# Editing a minibinder against a DUF1090 protein

A methionine near the end of the target chain offers a flexible, greasy side chain on a helical surface otherwise rich in acidic and polar groups. The target is a DUF1090 domain-containing protein from Luteibacter anthropi, and the binder is a helical minibinder of 72 residues.

Target sequence: MMFALIVASSAATAQSGGCDAKRQVIEGEIAYARAHANPARVQGLQRALAEVEAHCTDESLRSDAAKKISKAQDKLAKKQLDLKEARDQGKSPEKITERQRKVDDAHAELEQAIMDAK

Starting binder sequence: MGKTARKRLIKLKAIVERKLQSSGYSPYSRINLQRISKRLDEIDEADLSDEEAQARLRGLKRMLEKIIEENQ

Predicted starting complex, target first:
């Protein structure tokens, strides 16, 4: 008795997969928005999909990812400096908390940019 | 990492796991919840100081908060 093995083809290519993956995420978001009767969200996602279809290349994806990470790193460094200066100047606890919140927001932005680049 | 960072990490992991079992999140939000879960495991396994771990956990917590807010 012979067992038929179905070999799942490995289709991972390092460059073309990024734009295809981005399209698939947007298409899934459109289906979700339609299922939840959110036509304004559908319209916004359809515009984003058209932008990807018209302009996404492996080069633009890498360039956009690098720019987002660099921008997020710069913003985090600035917010960390603002927090340090507020502490050094003896600002109120409320102002220190506000600065910490801005640092946390910048950190979240950086984590998102890094996660999106993978 | 120190006890403070570990307590925060355990709490965040529990919240993320509950949200991943929920049916209310979009596919993109679910991808990001999975990414946060993986990142938390990496921090748990890394040999970070308490200060380094807490800084990263604050960022991930803020990211989680934004996802929850967007999917109310």
């Amino acid at each position: 008795m012979m067992f038929a093995l179905i070999v799942a083809s490995s289709a991972a290519t390092a460059q073309s997969g990024g734009c295809d993956a981005k399209r698939q995420v947007i298409e899934g978001e459109i289906a979700y928005a339609r299922a939840h009767a959110n036509p304004a969200r559908v319209q916004g996602l359809q515009r984003a999909l058209a932008e990807v279809e018209a302009h996404c290349t492996d080069e633009s994806l890498r360039s956009d990812a690098a720019k987002k990470i660099s921008k997020a790193q710069d913003k985090l460094a600035k917010k960390q400096l603002d927090l340090k200066e507020a502490r050094d100047q003896g600002k109120s606890p409320e102002k220190i908390t506000e600065r910490q919140r801005k640092v946390d927001d910048a950190h979240a932005e950086l984590e998102q940019a890094i996660m999106d680049a993978k | 990492m120190g006890k403070t960072a570990r307590k925060r990490l355990i709490k965040l992991k529990a919240i993320v796991e509950r949200k991943l079992q929920s049916s209310g999140y979009s596919p993109y939000s679910r991808i990001n919840l999975q990414r946060i879960s993986k990142r938390l495991d990496e921090i748990d396994e890394a040999d970070l100081s308490d200060e380094e771990a807490q800084a990263r956990l604050r960022g991930l917590k803020r990211m989680l908060e934004k996802i929850i807010e967007e999917n109310q």

That methionine is the target's M115. The binder's helix 3 lies along the target helix that carries it, from D104 onward. Binder helix 2 also meets this helix and, with its preceding loop, reaches another bearing the target's V25, E29 and Y32.

All structures and effects here are computed by a structure prediction model, and none is measured. Each trial edits the reference, meaning the best design so far, and is compared with it.

## Trial 1: Q21A

Q21A is predicted to bind worse than the starting design, which remains the reference. This position in binder helix 1 makes no steady contact with the target as either glutamine or alanine, so the contacts do not explain the decline.

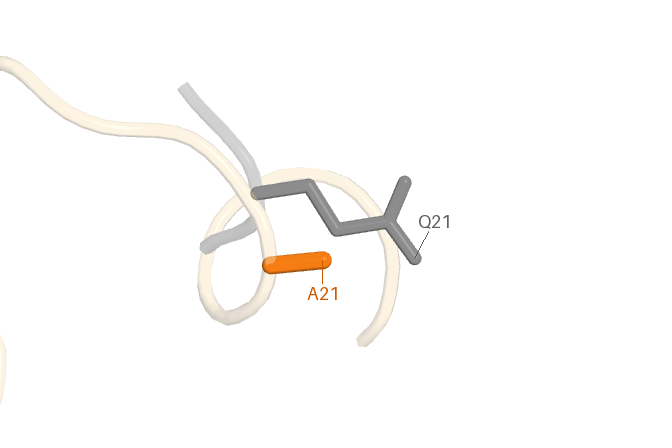
Q21A has no target residue near enough to draw; in all close-ups, the old side chain is gray, the new one orange and target residues blue. Dashes in these pictures mark polar contacts in a single prediction; a bond that most other predictions lack is treated as absent in the text.

## Trial 2: L33F

L33F is predicted to be very harmful and is dropped. Neither side chain at this helix 2 position engages the target, and the binder's M63 even gains packing against the target's A108. The bulkier, rigid ring may fit poorly within the binder itself, though the interface offers no evidence for that.

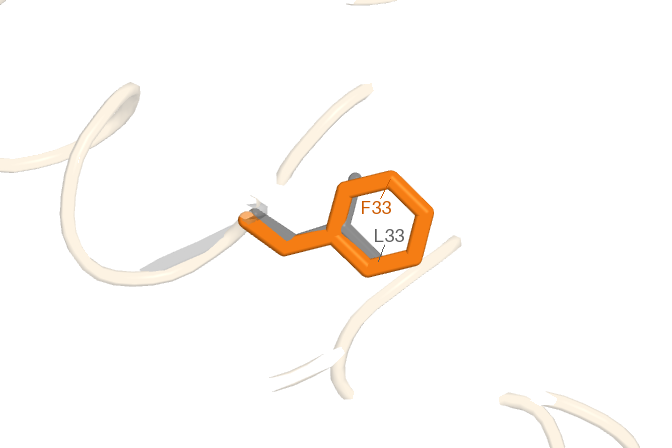
Close-up of L33F, with no target residue in range.

## Trial 3: N32D

N32D is predicted to diminish binding sharply. In helix 2, the binder's N32 hydrogen-bonds to the target's Q112. Aspartate loses this bond, and the binder's Y28 also lets go of Q112. Elsewhere, binder R56 gains a salt bridge to target E111, and binder M63 packs against A108. Aspartate matches asparagine in size, so the likely trouble is a negative charge, with no hydrogen to donate, facing an acidic surface.

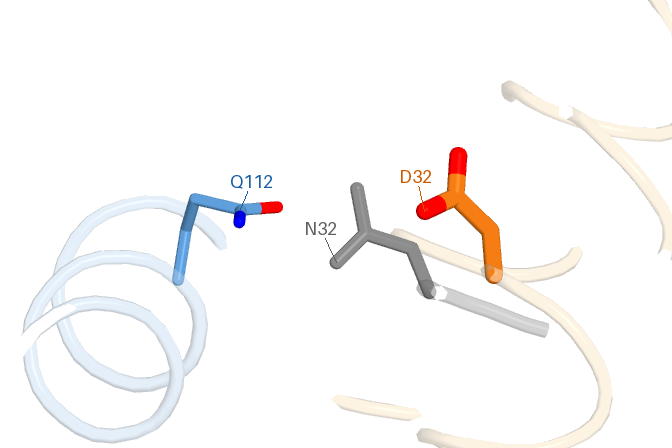
N32D beside the target's Q112.

## Trial 4: N32R

N32R is predicted to bind more weakly, so asparagine stays. Arginine preserves the hydrogen bond to the target's Q112, while the binder's R35 gains a bond to the backbone of M115 and its I36 packs against that methionine. Keeping a donor may be why arginine costs less than aspartate, but these contacts do not show why it trails asparagine.

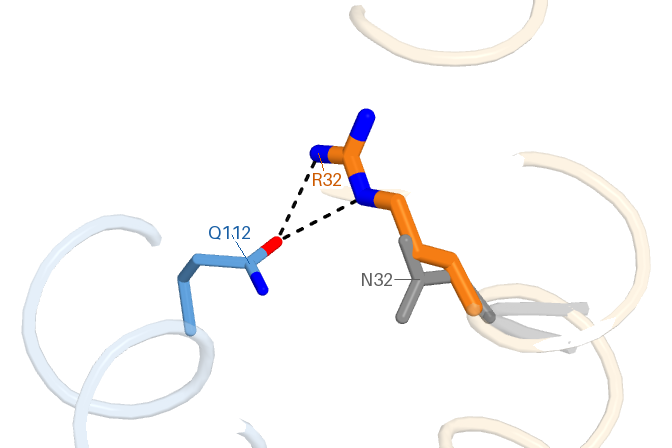
N32R beside the target's Q112.

## Trial 5: G24Y

The predictions count G24Y as harmful, and it is set aside. The binder's G24, in the loop before helix 2, makes a backbone hydrogen bond to the target's Y32. Tyrosine keeps that bond and adds nothing with its ring. Glycine tolerates backbone angles that strain other residues, which may matter in this loop.

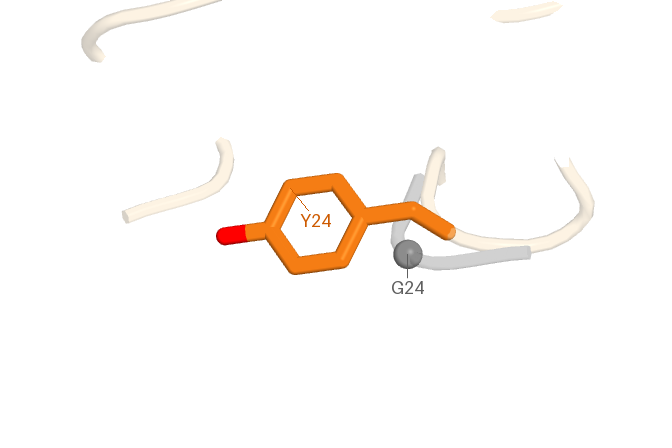
Close-up of G24Y, with no target residue drawn.

## Trial 6: I31L

I31L is predicted to boost binding, and the edited design becomes the reference. Both residues at this helix 2 position only graze the target's V25. The gains appear elsewhere: the binder's R35 hydrogen-bonds to the backbone of M115, and its M63 extends its packing to the target's A108 and E111. Leucine branches farther from the backbone and favors helices more than isoleucine does, so it may help the binder settle against the target.

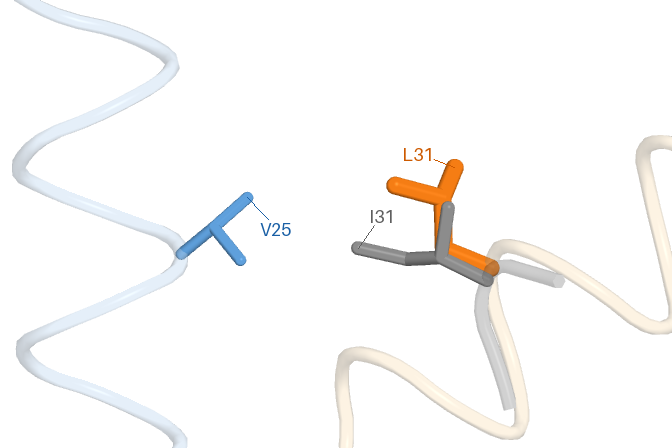
I31L near the target's V25.

## Trial 7: I36R

With I36R, the binder is predicted to bind far worse than the I31L reference. Its I36, in helix 2, lies at the fringe of the target's M115. The arginine variant yields no reliable bound structure, so its contacts cannot be read. A long, charged side chain may be ill-suited to a spot beside methionine.

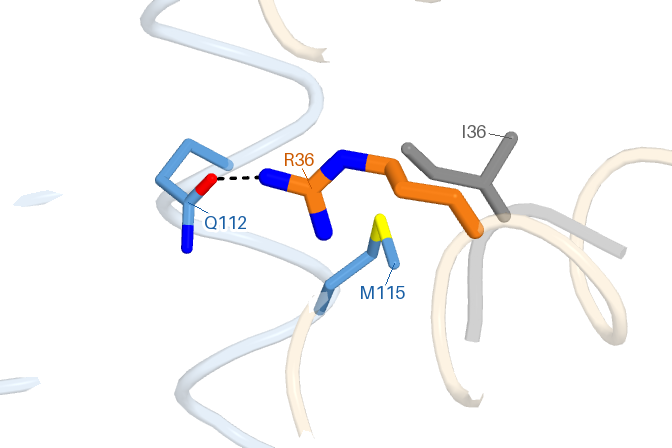
I36R with the target's Q112 and M115.

## Trial 8: L31V

L31V is predicted to diminish binding greatly, and leucine is retained. Leucine only brushes the target's V25, yet with valine the binder cannot be placed with confidence. Valine branches next to the backbone, like isoleucine, and is smaller still. Helix preference and packing around this position could therefore explain why leucine leads and valine trails.

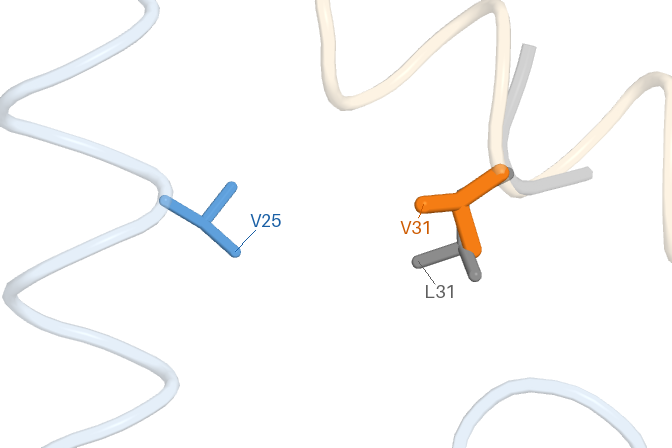
L31V near the target's V25.

## Trial 9: M63R

M63R is predicted to be severely harmful. From helix 3, the binder's M63 rests against the target's A108, E111, Q112 and M115. Arginine packs only on Q112, to which it also hydrogen-bonds. The binder's I36 gains contact with M115, but its Y28 loses bonds to Q112 and D116, and its R35 loses the bond to the M115 backbone. Even among acidic neighbors, this patch seems to suit a pliable nonpolar side chain better than a positive one.

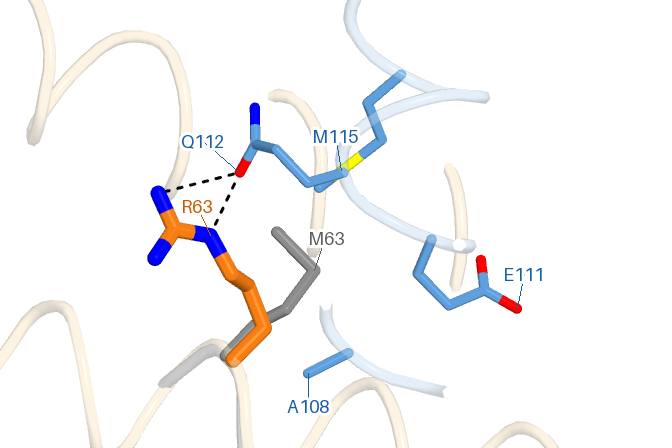
M63R facing the target's A108, E111, Q112 and M115.

## Trial 10: R35K

R35K is predicted to bind much more weakly, despite conserving the charge. The binder's R35, in helix 2, packs against the target's M115, hydrogen-bonds to its backbone and forms a salt bridge with D116. Lysine keeps the interactions with M115 but loses the salt bridge. Arginine's longer reach and broad guanidinium group probably let it serve both neighbors at once.

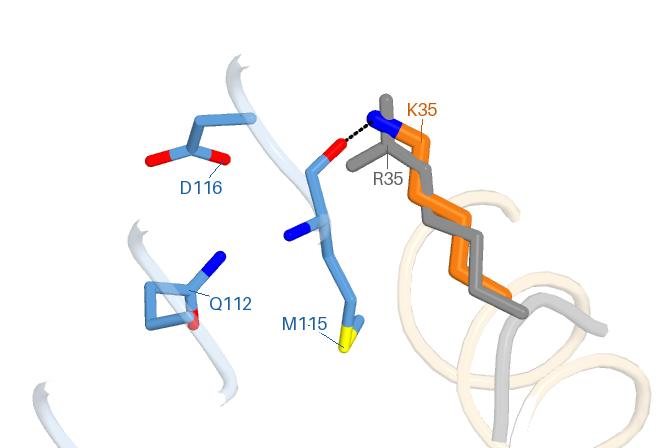
R35K with the target's Q112, M115 and D116.

## Trial 11: R35E

R35E is also predicted to bind far worse, leaving arginine in place. Glutamate still packs against the target's M115 and finds a salt bridge with K118, but it gives up both the backbone hydrogen bond and the bridge to D116. Both replacements lose D116, which suggests that this particular pairing matters and that a different salt bridge is no substitute.

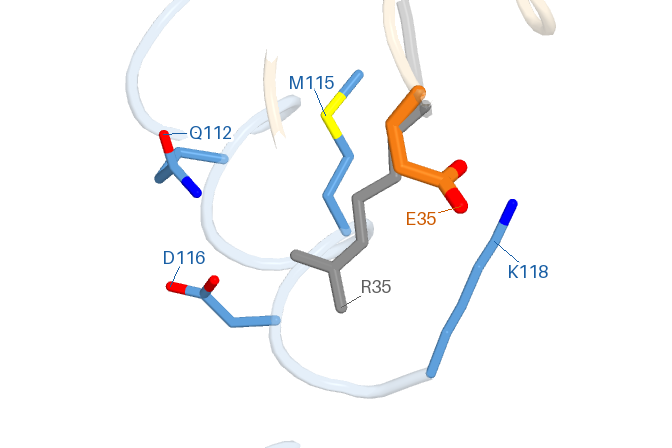
R35E with the target's Q112, M115, D116 and K118.

## Trial 12: L60Q

L60Q is predicted to diminish binding substantially. The binder's L60, in helix 3, packs against the target's E111, whose side chain has a nonpolar stem beneath its charged tip. With glutamine, no dependable arrangement of the complex emerges. A polar amide may disrupt that packing or the binder's own fold, and the trial cannot separate the two.

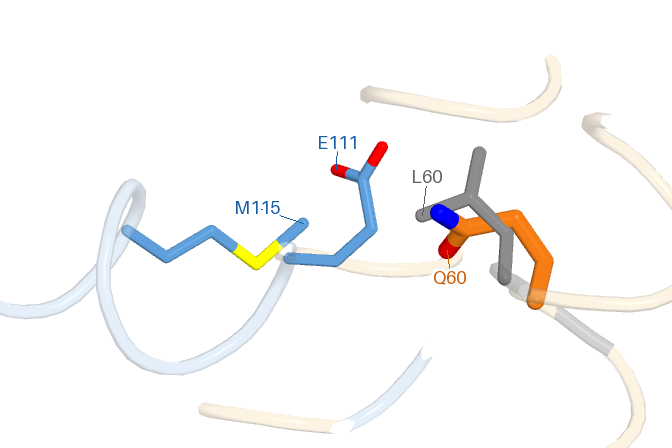
L60Q near the target's E111 and M115.

## Trial 13: P27G

P27G is predicted to be strongly harmful. At the start of helix 2, the binder's P27 nestles against the target's G28 and Y32, whereas glycine makes no lasting contact. The preceding loop lets go too: binder G24 loses its bond to Y32, and binder S26 loses both its bond to E29 and its packing on Y32. Binder R58 gains packing on the target's H107. Proline's rigid ring probably provides a contact surface while also holding the loop in position.

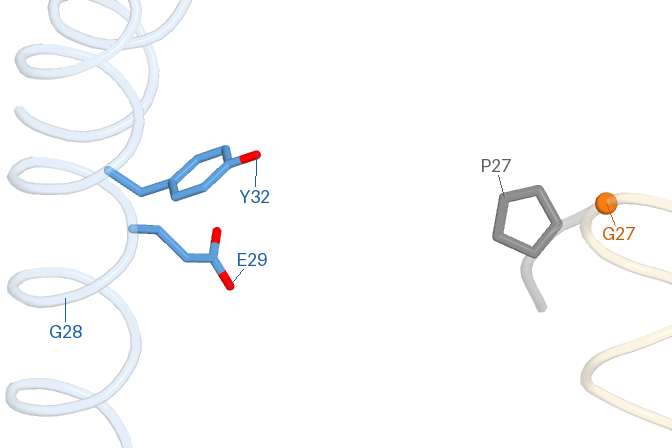
P27G facing the target's G28, E29 and Y32.

## Trial 14: Y28K

Y28K is predicted to bind much worse. The binder's Y28, in helix 2, spans both target helices: it packs on V25 and E29, bonds to E29 through the backbone, and hydrogen-bonds to Q112 and D116. Lysine preserves the V25 and E29 contacts but loses Q112 and D116, and the binder's N32 releases Q112 as well. A stiff ring tipped with a hydroxyl seems better suited to bridging this gap than a flexible, charged chain.

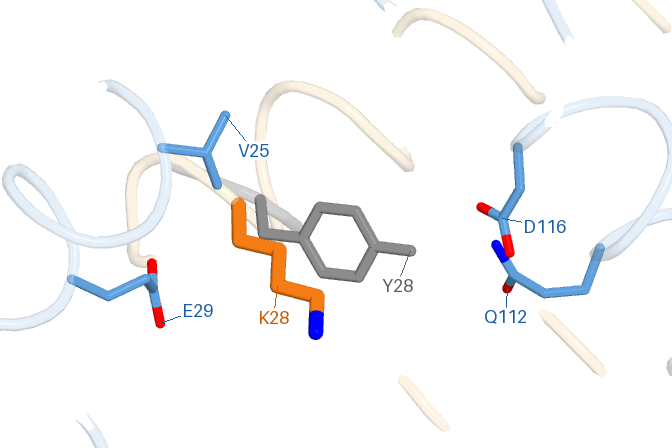
Y28K among the target's V25, E29, Q112 and D116.

## Trial 15: R62W

R62W is predicted to bind far more weakly. In helix 3, the binder's R62 packs on the target's D104, D105 and A108 and forms a salt bridge with D105, although it also lies near the like-charged R101. Tryptophan leaves the binder's placement uncertain. Any relief from repulsion is presumably outweighed by losing the salt bridge and putting a bulky ring against the aspartates.

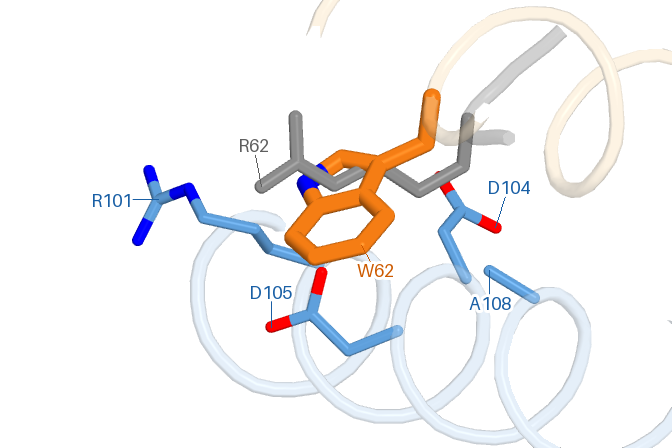
R62W with the target's R101, D104, D105 and A108.

## Trial 16: G59A

G59A is predicted to bind more tightly and is carried forward. The binder's G59, in helix 3, only skims the target's D104, H107 and A108, whereas alanine packs against H107. In exchange, binder L60 loses its packing on E111, and binder R62 its packing on A108. The added methyl group may fill a small gap while also steadying the helix, since alanine favors that conformation much more than glycine.

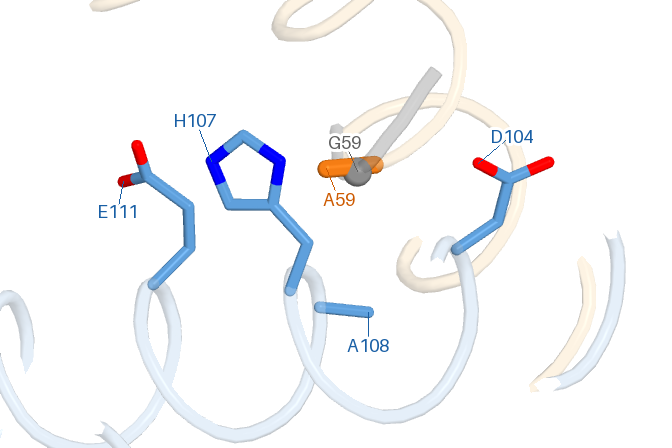
G59A with the target's D104, H107, A108 and E111.

## The resulting design

The best design overall is I31L+G59A. It is predicted to bind far better than the starting design, and its interface is modelled with confidence.

Final binder sequence: MGKTARKRLIKLKAIVERKLQSSGYSPYSRLNLQRISKRLDEIDEADLSDEEAQARLRALKRMLEKIIEENQ

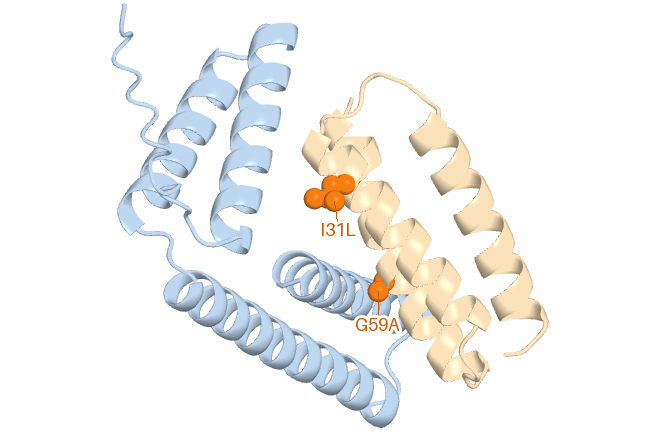
The final complex, with the target in pale blue, the binder in pale orange and the side chains changed by I31L+G59A as orange spheres.

## What this target wants from a binder

Around the target's Q112, M115 and D116, the predictions favor a flexible nonpolar residue at binder position 63, arginine at 35, a neutral amide at 32 and a tyrosine at 28 that also spans to V25 and E29. Near the target's Y32, they favor proline at binder position 27 and glycine at 24.

The target's acidic residues pair with binder arginines: D105 with R62, D104 with R58 and E111 with R39, although the latter two arginines are untested by edits. Alanine at binder position 59 suits the target's H107. Leucine is preferred at binder positions 31, 33 and 60, despite little or no direct contact in the final model.

The predictions argue against adding positive charge simply because the surface is acidic, since it fares poorly at binder positions 28, 32, 36 and 63. They also disfavor acids at 32 and 35, lysine in place of R35, and large aromatic rings at 24, 33 and 62. What they favor is keeping the polar network intact while making small nonpolar adjustments that suit a helix.